# Reshaping an antibody Fv against a Facklamia bacteriocin transport accessory protein

A helical tyrosine, wedged in sequence between a proline and a cysteine, was the most distinctive residue of this site on the bacteriocin transport accessory protein from Facklamia. Around it lay several basic side chains and a loop carrying two serines.

Target sequence: MTTENEFLQIAEASFQAVDAEQAQALLDKKAGDLIFVARETCPYCRKFIKRLAKTTEEHSIPVYFLHSQVDDPAQSEATQALRDRYDLKTVPSLIYQDQEGVHTVSDSSMKPEDILAFLNR

Starting Fv: VH: QVQLQESGAGLVKPSETLSLTCGVAGGSISGYSWSWIRQPPGKGLEWIGEIDQSGSTNYNPSLKSRVTISVDTSKSQFSLKLSSVTAADTAVYYCARLRPTDDGPRTFLYWGQGTLVTVSS VL: DIQMTQSPSILSASVGDRVTITCRASQSVDIVVAWYQQKPGKAPTLVIYDDDKLQSGVPSRFSGTESGTEFTLTISSLQPDDFATYYCQQSSRSGATFGQGTKLEIK

Folding the sequences together gives this model.
């Protein structure tokens, strides 16, 4: 069972943390930068993060982590605004934007092959 | 606090439609997810389906073709229709509200008292 | 479809016993489990949610654990009020499924 602390350790070791402003800047670049929106208090996120980290590391895919639960009220509002803008109603979510447009999925059941298919790899 | 009450006909003829209403008192119907669960006499619990606060439904695959769940916010009610019933649909029917969370697990915190529906000629 | 195989179907025990009820999921990913207690003629009540979190108002003798596809409900020292039927319930993106139930009876 992945604990909340194990989630945070995996995220720190495997992903680059970003805030809402940085996440929006990544999306605005349309370079396909992958953003993982999640929190350790979500049991689906704790189960999913291991598969995500392993899959993306094996394929050398950088992952940016947007923490969906933050203490600072302004940061919390900005994060929720980004989630509302892209219709990310649940966590965990994956989002990237490229020249084809915005791509999102909110499906913690994805296996490695499903994650790669979402990323068009 | 929040109180749920099932109502509807207790006897339904085979091949007809079972129709139940759950009245919601002591709290808002908006902002929550609502579910129907049934239990044949002397047997276990079976999830029928749910409706979320956006009006989106998710149904048990084994019942999906026969189930409709809807909400009437003006009456603080949500309802179940189950078409083409047989004796196998005889059960106690419960309405329930999910535990308030935004991370997705279906956990049924508040339940109605249940109503027996018998399918018989 | 995710199936939950609950065991045992009937468990006979005495006040003061430690008891364990097990649910096994048909798949190892994306499963979150809740546990419910049901007394005859009554609606179920929530005991454990999110695999191991105790619902408010439930005595601390109840606990839940998860390891892979196996989920357990443990009552550390059985009390008279604990004789009931217990159900596990999985939650996944595809929906919810209850185990078959375990009737906990006085020995």
């Amino acid at each position: 069972m992945t604990t909340e602390n194990e989630f945070l350790q995996i995220a720190e070791a495997s992903f680059q943390a970003v805030d809402a402003e940085q996440a929006q800047a990544l999306l605005d670049k349309k370079a396909g930068d992958l953003i993982f929106v999640a929190r350790e208090t979500c049991p689906y996120c704790r189960k999913f993060i291991k598969r995500l980290a392993k899959t993306t590391e094996e394929h050398s895919i950088p992952v940016y982590f947007l923490h969906s639960q933050v203490d600072d009220p302004a940061q919390s509002e900005a994060t929720q605004a980004l989630r509302d803008r892209y219709d990310l109603k649940t966590v965990p979510s994956l989002i990237y934007q490229d020249q084809e447009g915005v791509h999102t999925v909110s499906d913690s059941s994805m296996k490695p092959e499903d994650i790669l298919a979402f990323l068009n790899r | 606090q929040v109180q749920l009450q099932e109502s509807g006909a207790g006897l339904v003829k085979p091949s007809e439609t079972l129709s139940l209403t759950c009245g919601v008192a002591g709290g808002s119907i908006s902002g929550y997810s609502w579910s129907w669960i049934r239990q044949p006499p002397g047997k276990g619990l079976e999830w029928i389906g749910e409706i979320d606060q956006s009006g989106s439904t998710n149904y048990n695959p084994s019942l999906k073709s026969r189930v409709t769940i809807s909400v009437d916010t003006s009456k603080s009610q949500f309802s179940l229709k189950l078409s083409s019933v047989t004796a196998a649909d005889t059960a106690v029917y419960y309405c329930a509200r999910l535990r308030p969370t935004d991370d997705g697990p279906r956990t049924f915190l508040y339940w109605g008292q249940g109503t027996l529906v018998t399918v018989s000629s | 479809d995710i199936q939950m195989t609950q065991s045992p179907s009937i468990l006979s025990a005495s006040v003061g016993d430690r008891v364990t009820i097990t649910c096994r999921a048909s798949q190892s990913v994306d499963i979150v489990v809740a546990w419910y207690q049901q007394k005859p003629g009554k609606a179920p009540t929530l005991v454990i949610y999110d695999d191991d979190k105790l619902q408010s108002g439930v005595p601390s003798r109840f606990s839940g654990t998860e390891s892979g596809t196996e989920f357990t409900l443990t009552i550390s020292s059985l009390q008279p009020d604990d004789f009931a039927t217990y159900y596990c319930q999985q939650s996944s993106r595809s929906g919810a499924t209850f185990g078959q139930g375990t009737k906990l009876e006085i020995k």

All structures and binding changes here came from computation, and none was measured. Numbering runs sequentially along each chain, and antibody residues are marked VH or VL.

At the start, VH P105 and VL D30, V32 and S91 surrounded target Y44. Salt bridges joined VH D102 to target R39, VL D51 and E66 to target K47, and VL K53 to target E4. Each trial was made on the baseline, the best design up to that point.

## 1. VL D30Q+D50W

VL D30Q+D50W was predicted to impair binding severely. In CDR-L1, D30 had rested against target Y44, S108 and S109 and hydrogen-bonded to S108, while D50 in CDR-L2 had touched target P43. The variant could not be placed reliably, leaving its contacts unknown.

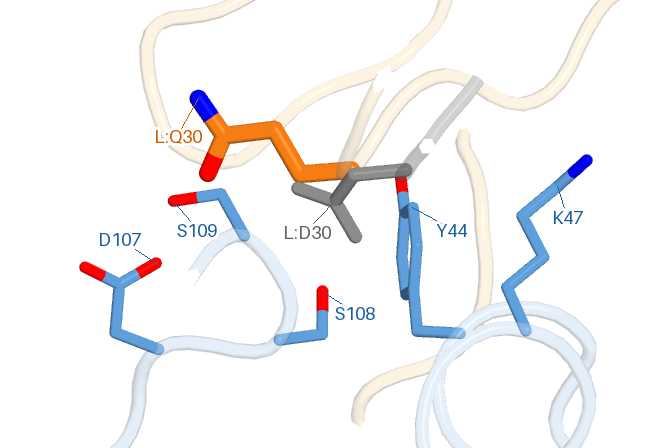
VL D30Q near target Y44, S108 and S109, with the old side chain gray, the new one orange and target residues blue. In every panel, a dashed line is a polar contact in that particular model; a bond that most other predictions lack is treated as absent in the text.

## 2. VL D51E

VL D51E left computed binding about level and was not kept. The longer CDR-L2 acid preserved the salt bridge to target K47, although VL V32 lost contact with that lysine.

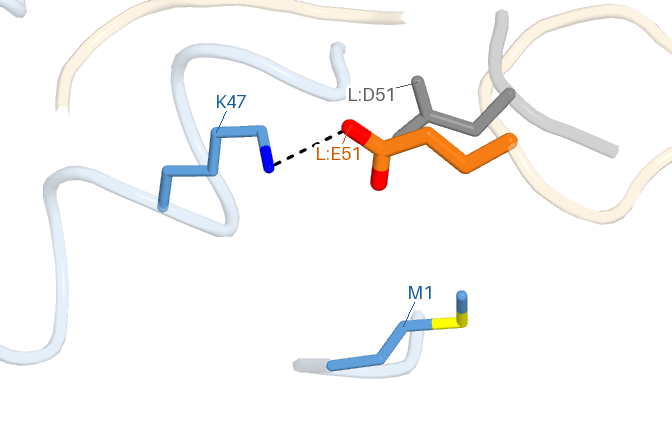
VL D51E beside target M1 and K47.

## 3. VH D102W+P105I

Computed binding went down sharply with VH D102W+P105I. These CDR-H3 swaps removed the acid paired with target R39 and the proline against target P43 and Y44. Losing the charge pair was a plausible cause, but no dependable structure emerged.

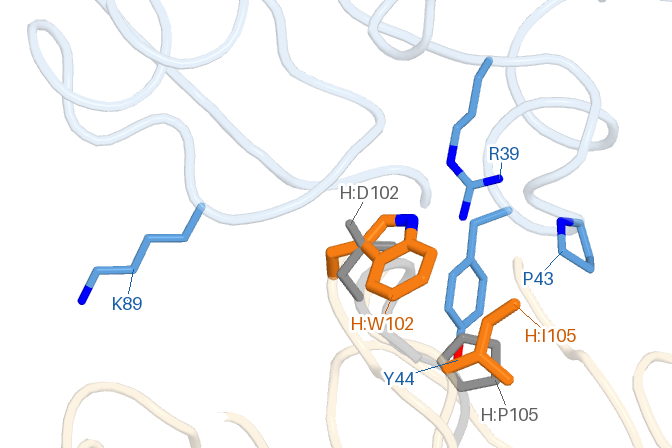
VH D102W+P105I with target R39, P43, Y44 and K89.

## 4. VH D102T+D103S + VL D30I

VH D102T+D103S with VL D30I was computed to be strongly unfavorable. Three acids went at once, including the partners of target R39 and S108; VH D103 had only grazed the target. The binding mode became uncertain, and no single swap could be blamed.

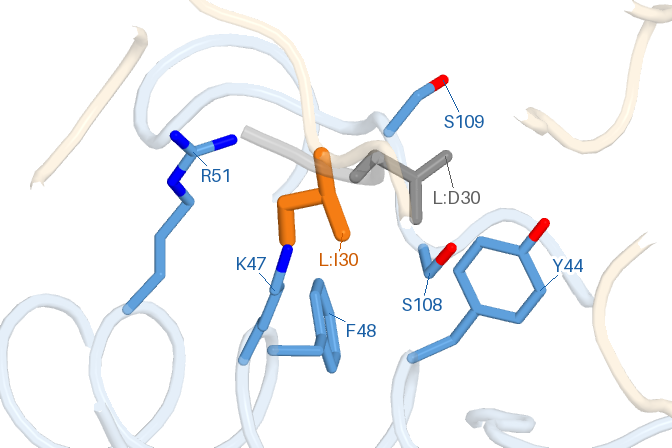
VL D30I among target Y44, K47, S108 and S109.

## 5. VL V32D+S91F+S92W

VL V32D+S91F+S92W sent computed binding far down. VL V32 had covered target P43, Y44 and K47, while in CDR-L3, S91 had hydrogen-bonded to that tyrosine and S92 had brushed it. Added charge and bulk may have disrupted this snug arrangement, though the variant's placement was unresolved.

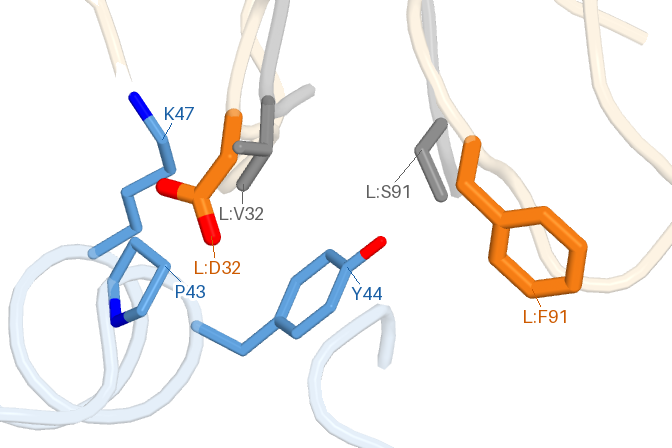
VL V32D+S91F laid onto the earlier design's pose, with target P43, Y44 and K47.

## 6. VH D103L

On its own, VH D103L was predicted to impair binding. The CDR-H3 aspartate had only skimmed target R39, C42 and nearby residues, and the variant gave no trustworthy pose, so the contacts did not explain the loss.

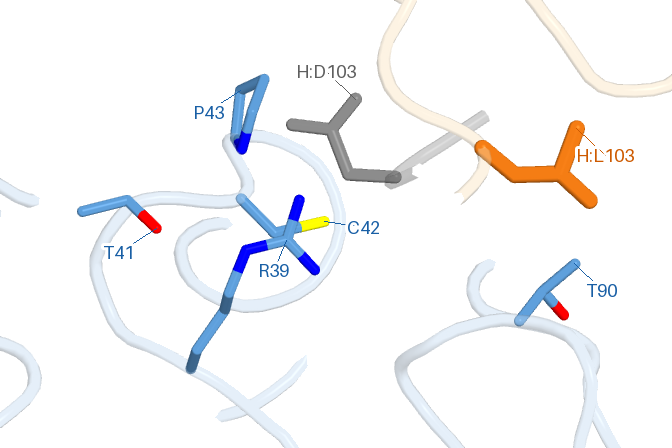
VH D103L near target R39, C42 and P43.

## 7. VH P105L

VH P105L was predicted to improve binding and became the baseline. Leucine met the same target residues as proline, P43 and Y44. A more adaptable nonpolar side chain, or a freer CDR-H3 backbone, may have fitted them better.

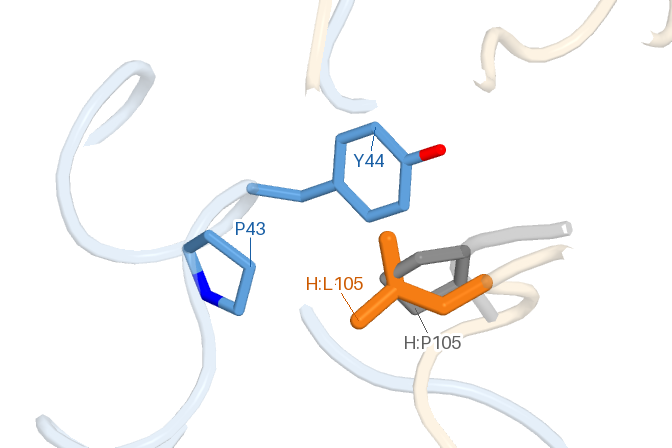
VH P105L against target P43 and Y44.

## 8. VH D103E + VL D30E

Lengthening two acids, VH D103E and VL D30E, was computed to be unfavorable. VH E103 retained the salt bridge to target R39 that aspartate made in this baseline. VL E30 touched only target S109, giving up Y44 and the S108 hydrogen bond, and VL S91 lost a hydrogen bond to target Y44. Preserving charge was apparently not enough.

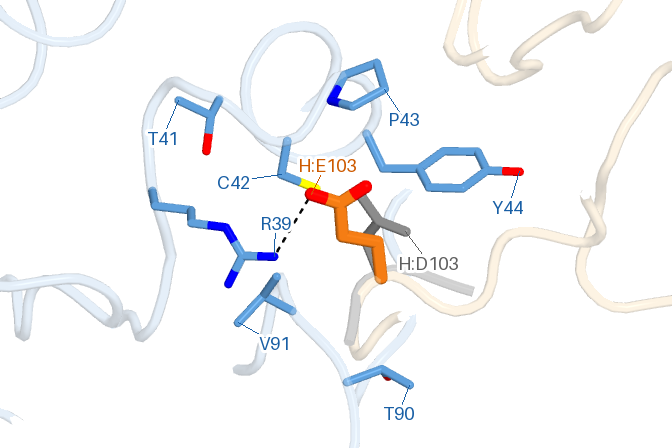
VH D103E with target R39, C42 and Y44.

## 9. VH L105F

Computed binding hardly moved with VH L105F, so leucine stayed. The ring kept target Y44 but lost P43, while VL E66 gained a salt bridge to target K47. Aromatic bulk offered no evident advantage.

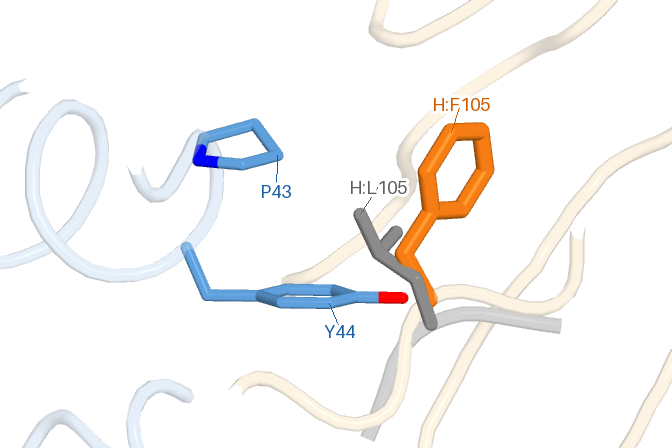
VH L105F beside target P43 and Y44.

## 10. VL D30E+I31L+D50T

With VL D30E+I31L+D50T, computed binding went down. VL E30 left target Y44, S108 and S109 for K47 and a salt bridge with R51. VL L31 kept the backbone hydrogen bond to target K47, and VL T50 still touched target P43. The new charge pair may have been a poor trade for the serine loop.

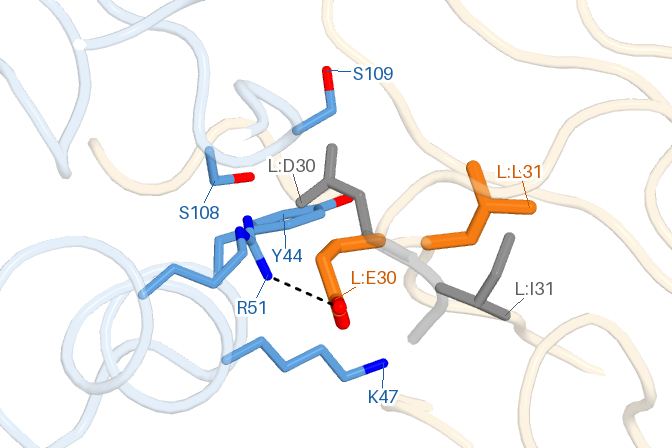
VL D30E+I31L with target Y44, K47, R51 and S108.

## 11. VH G104N + VL D51E

VH G104N with VL D51E was computed to be favorable, and both swaps were carried forward. Where the CDR-H3 glycine had scarcely reached target Y44, asparagine lay against it and made a backbone hydrogen bond. VL E51 still paired with target K47, and VL D50 gained a bridge to target R46, although VH L105 and VL S91 each lost a contact with the tyrosine. Since VL D51E had been neutral on an earlier baseline, the asparagine was the likelier contributor.

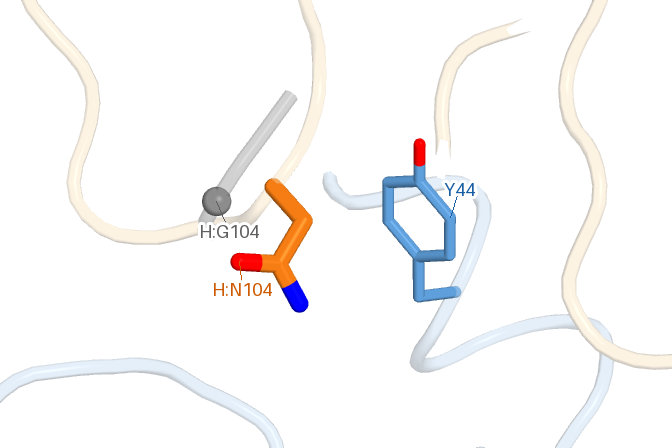
VH G104N next to target Y44.

## 12. VH N104G + VL D30I+S91E

VH N104G with VL D30I+S91E was predicted to impair binding greatly. Glycine surrendered the asparagine's hold on target Y44. VL I30 lay against target Y44 and K47 but left the serine loop, having no polar side chain to offer it. VL E91 kept the backbone hydrogen bond to the tyrosine. Several losses probably added up.

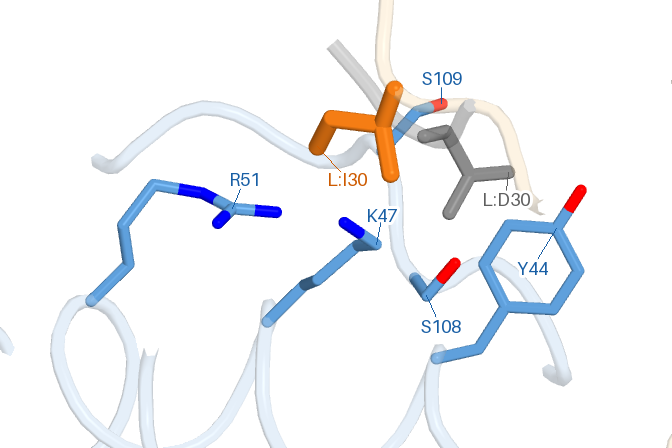
VL D30I near target Y44, K47, S108 and S109.

## 13. VH D103L+L105V + VL R93G

Computed binding went up with VH D103L+L105V and VL R93G, which together became the baseline. VH L103 stayed against target C42 without the R39 salt bridge, and VH V105 restored packing on target Y44. In CDR-L3, G93 gave up arginine's bridge to target D107. The contacts did not clearly explain the gain. VH D103L had been unfavorable alone, so either its context mattered or the other swaps outweighed it.

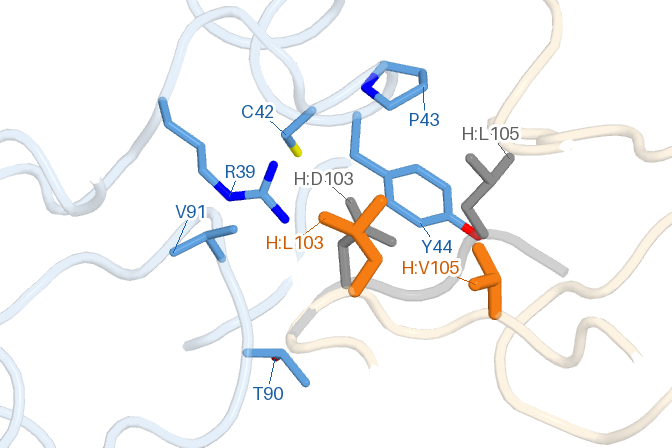
VH D103L+L105V with target R39, C42, P43 and Y44.

## 14. VH N104L + VL D30S

The pairing of VH N104L and VL D30S was computed to be highly unfavorable. Leucine kept the backbone hydrogen bond to target Y44 and reached T90. Serine still hydrogen-bonded to target S108 but no longer touched Y44. That lost packing, or the lost negative charge near a basic surface, may have mattered.

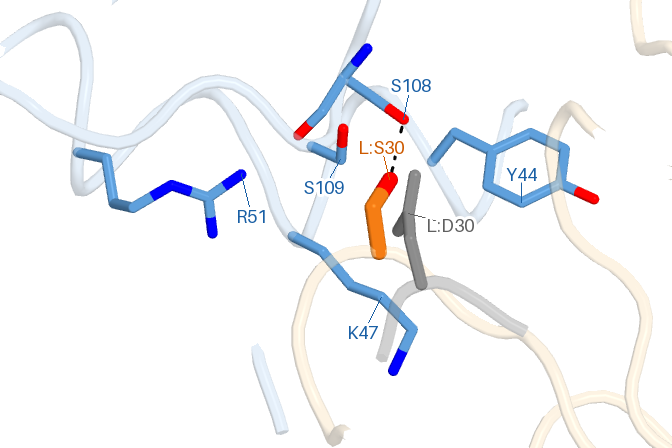
VL D30S beside target Y44, S108 and S109.

## 15. VH N104V + VL E51L

VH N104V with VL E51L was predicted to leave binding essentially unchanged, and the baseline stood. Valine kept the backbone hydrogen bond to target Y44 and added T90. VL L51 remained on target P43 but lost the K47 salt bridge, which VL E66 picked up, perhaps in compensation.

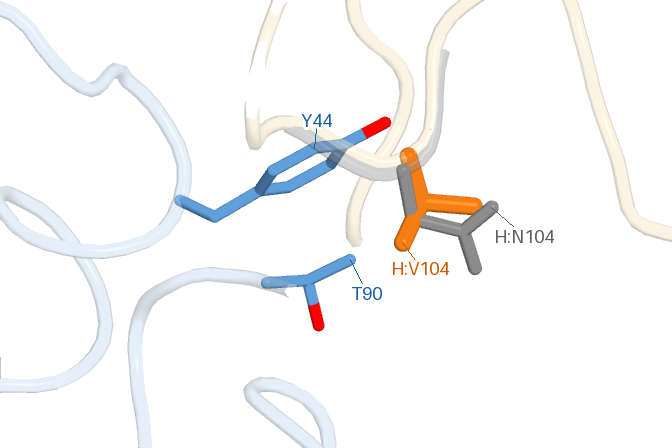
VH N104V with target Y44 and T90.

## 16. VH D102E + VL D30N+S91G

Computed binding dropped steeply for VH D102E with VL D30N+S91G. VH E102 preserved the baseline's salt bridges to target R39 and R83 and its backbone bond to V91. VL N30 kept the hydrogen bond to target S108 but lost its charge and its packing there, and VL G91 let go of target Y44. The visible losses were in VL, though no swap was isolated.

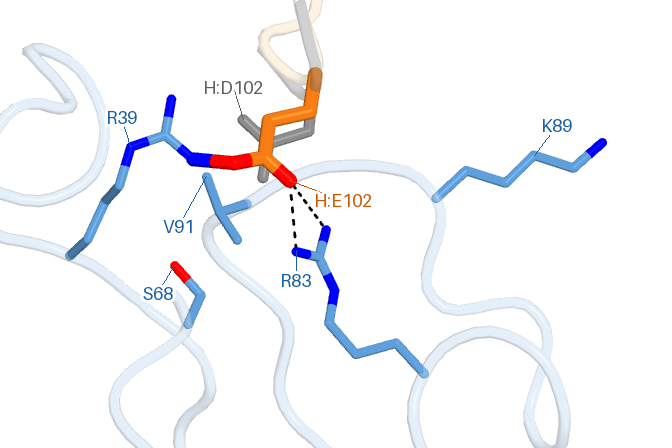
VH D102E among target R39, R83 and V91.

## 17. VL S92F

VL S92F was computed to be roughly neutral and was not adopted. Serine had only brushed target Y44, and phenylalanine found no lasting contact, suggesting a peripheral position.

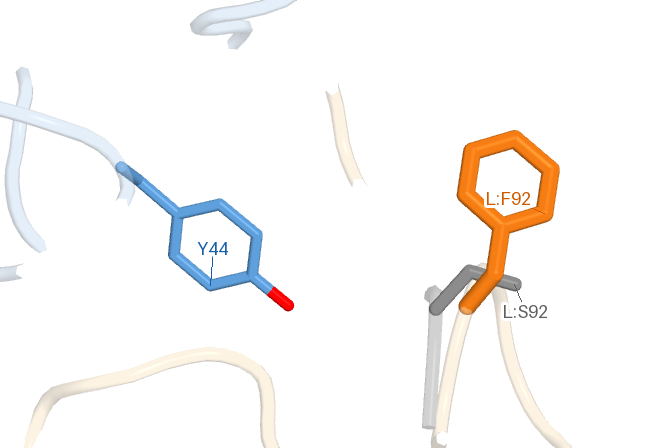
VL S92F near target Y44.

## The final design and what the target wants

The best design came from trial 13 and was predicted to bind far better than the start, with a confidently modelled interface. It carried VH D103L+G104N+P105V and VL D51E+R93G.

Final Fv: VH: QVQLQESGAGLVKPSETLSLTCGVAGGSISGYSWSWIRQPPGKGLEWIGEIDQSGSTNYNPSLKSRVTISVDTSKSQFSLKLSSVTAADTAVYYCARLRPTDLNVRTFLYWGQGTLVTVSS VL: DIQMTQSPSILSASVGDRVTITCRASQSVDIVVAWYQQKPGKAPTLVIYDEDKLQSGVPSRFSGTESGTEFTLTISSLQPDDFATYYCQQSSGSGATFGQGTKLEIK

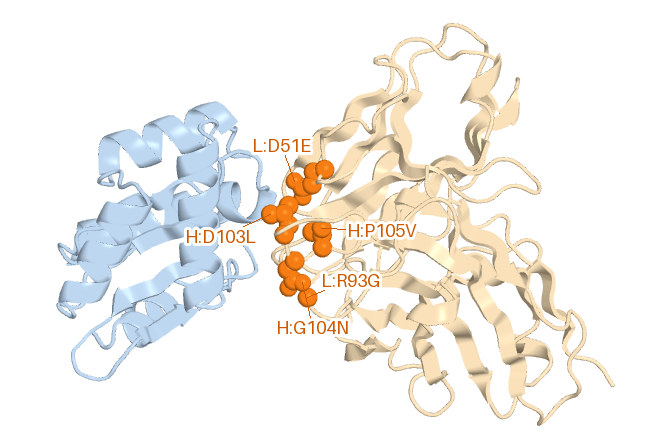
The final complex, with the target pale blue, the Fv pale orange and side chains that differ from the start as orange spheres.

The predictions favored enclosing target Y44 from both chains, with modest aliphatic side chains at VH 105 and VL 32 and backbone hydrogen bonds from VH 104 and VL S91. Asparagine suited VH 104, and valine was tolerated in one combination. Nearby, VH L103 covered target C42, although leucine was not favorable in every setting.

Around that core, they favored aspartate at VH 102, facing target R39 and R83, and at VL 30, against target Y44 and the serine loop. An acid within reach of target K47 also appeared useful, whether at VL 51 or framework position VL 66.

The predictions argued against replacing VL D30, VL S91 or VH D102: every variant that did so lost computed binding, even with conservative swaps, though each carried other changes too. Added aromatic bulk was at best neutral wherever it was tried.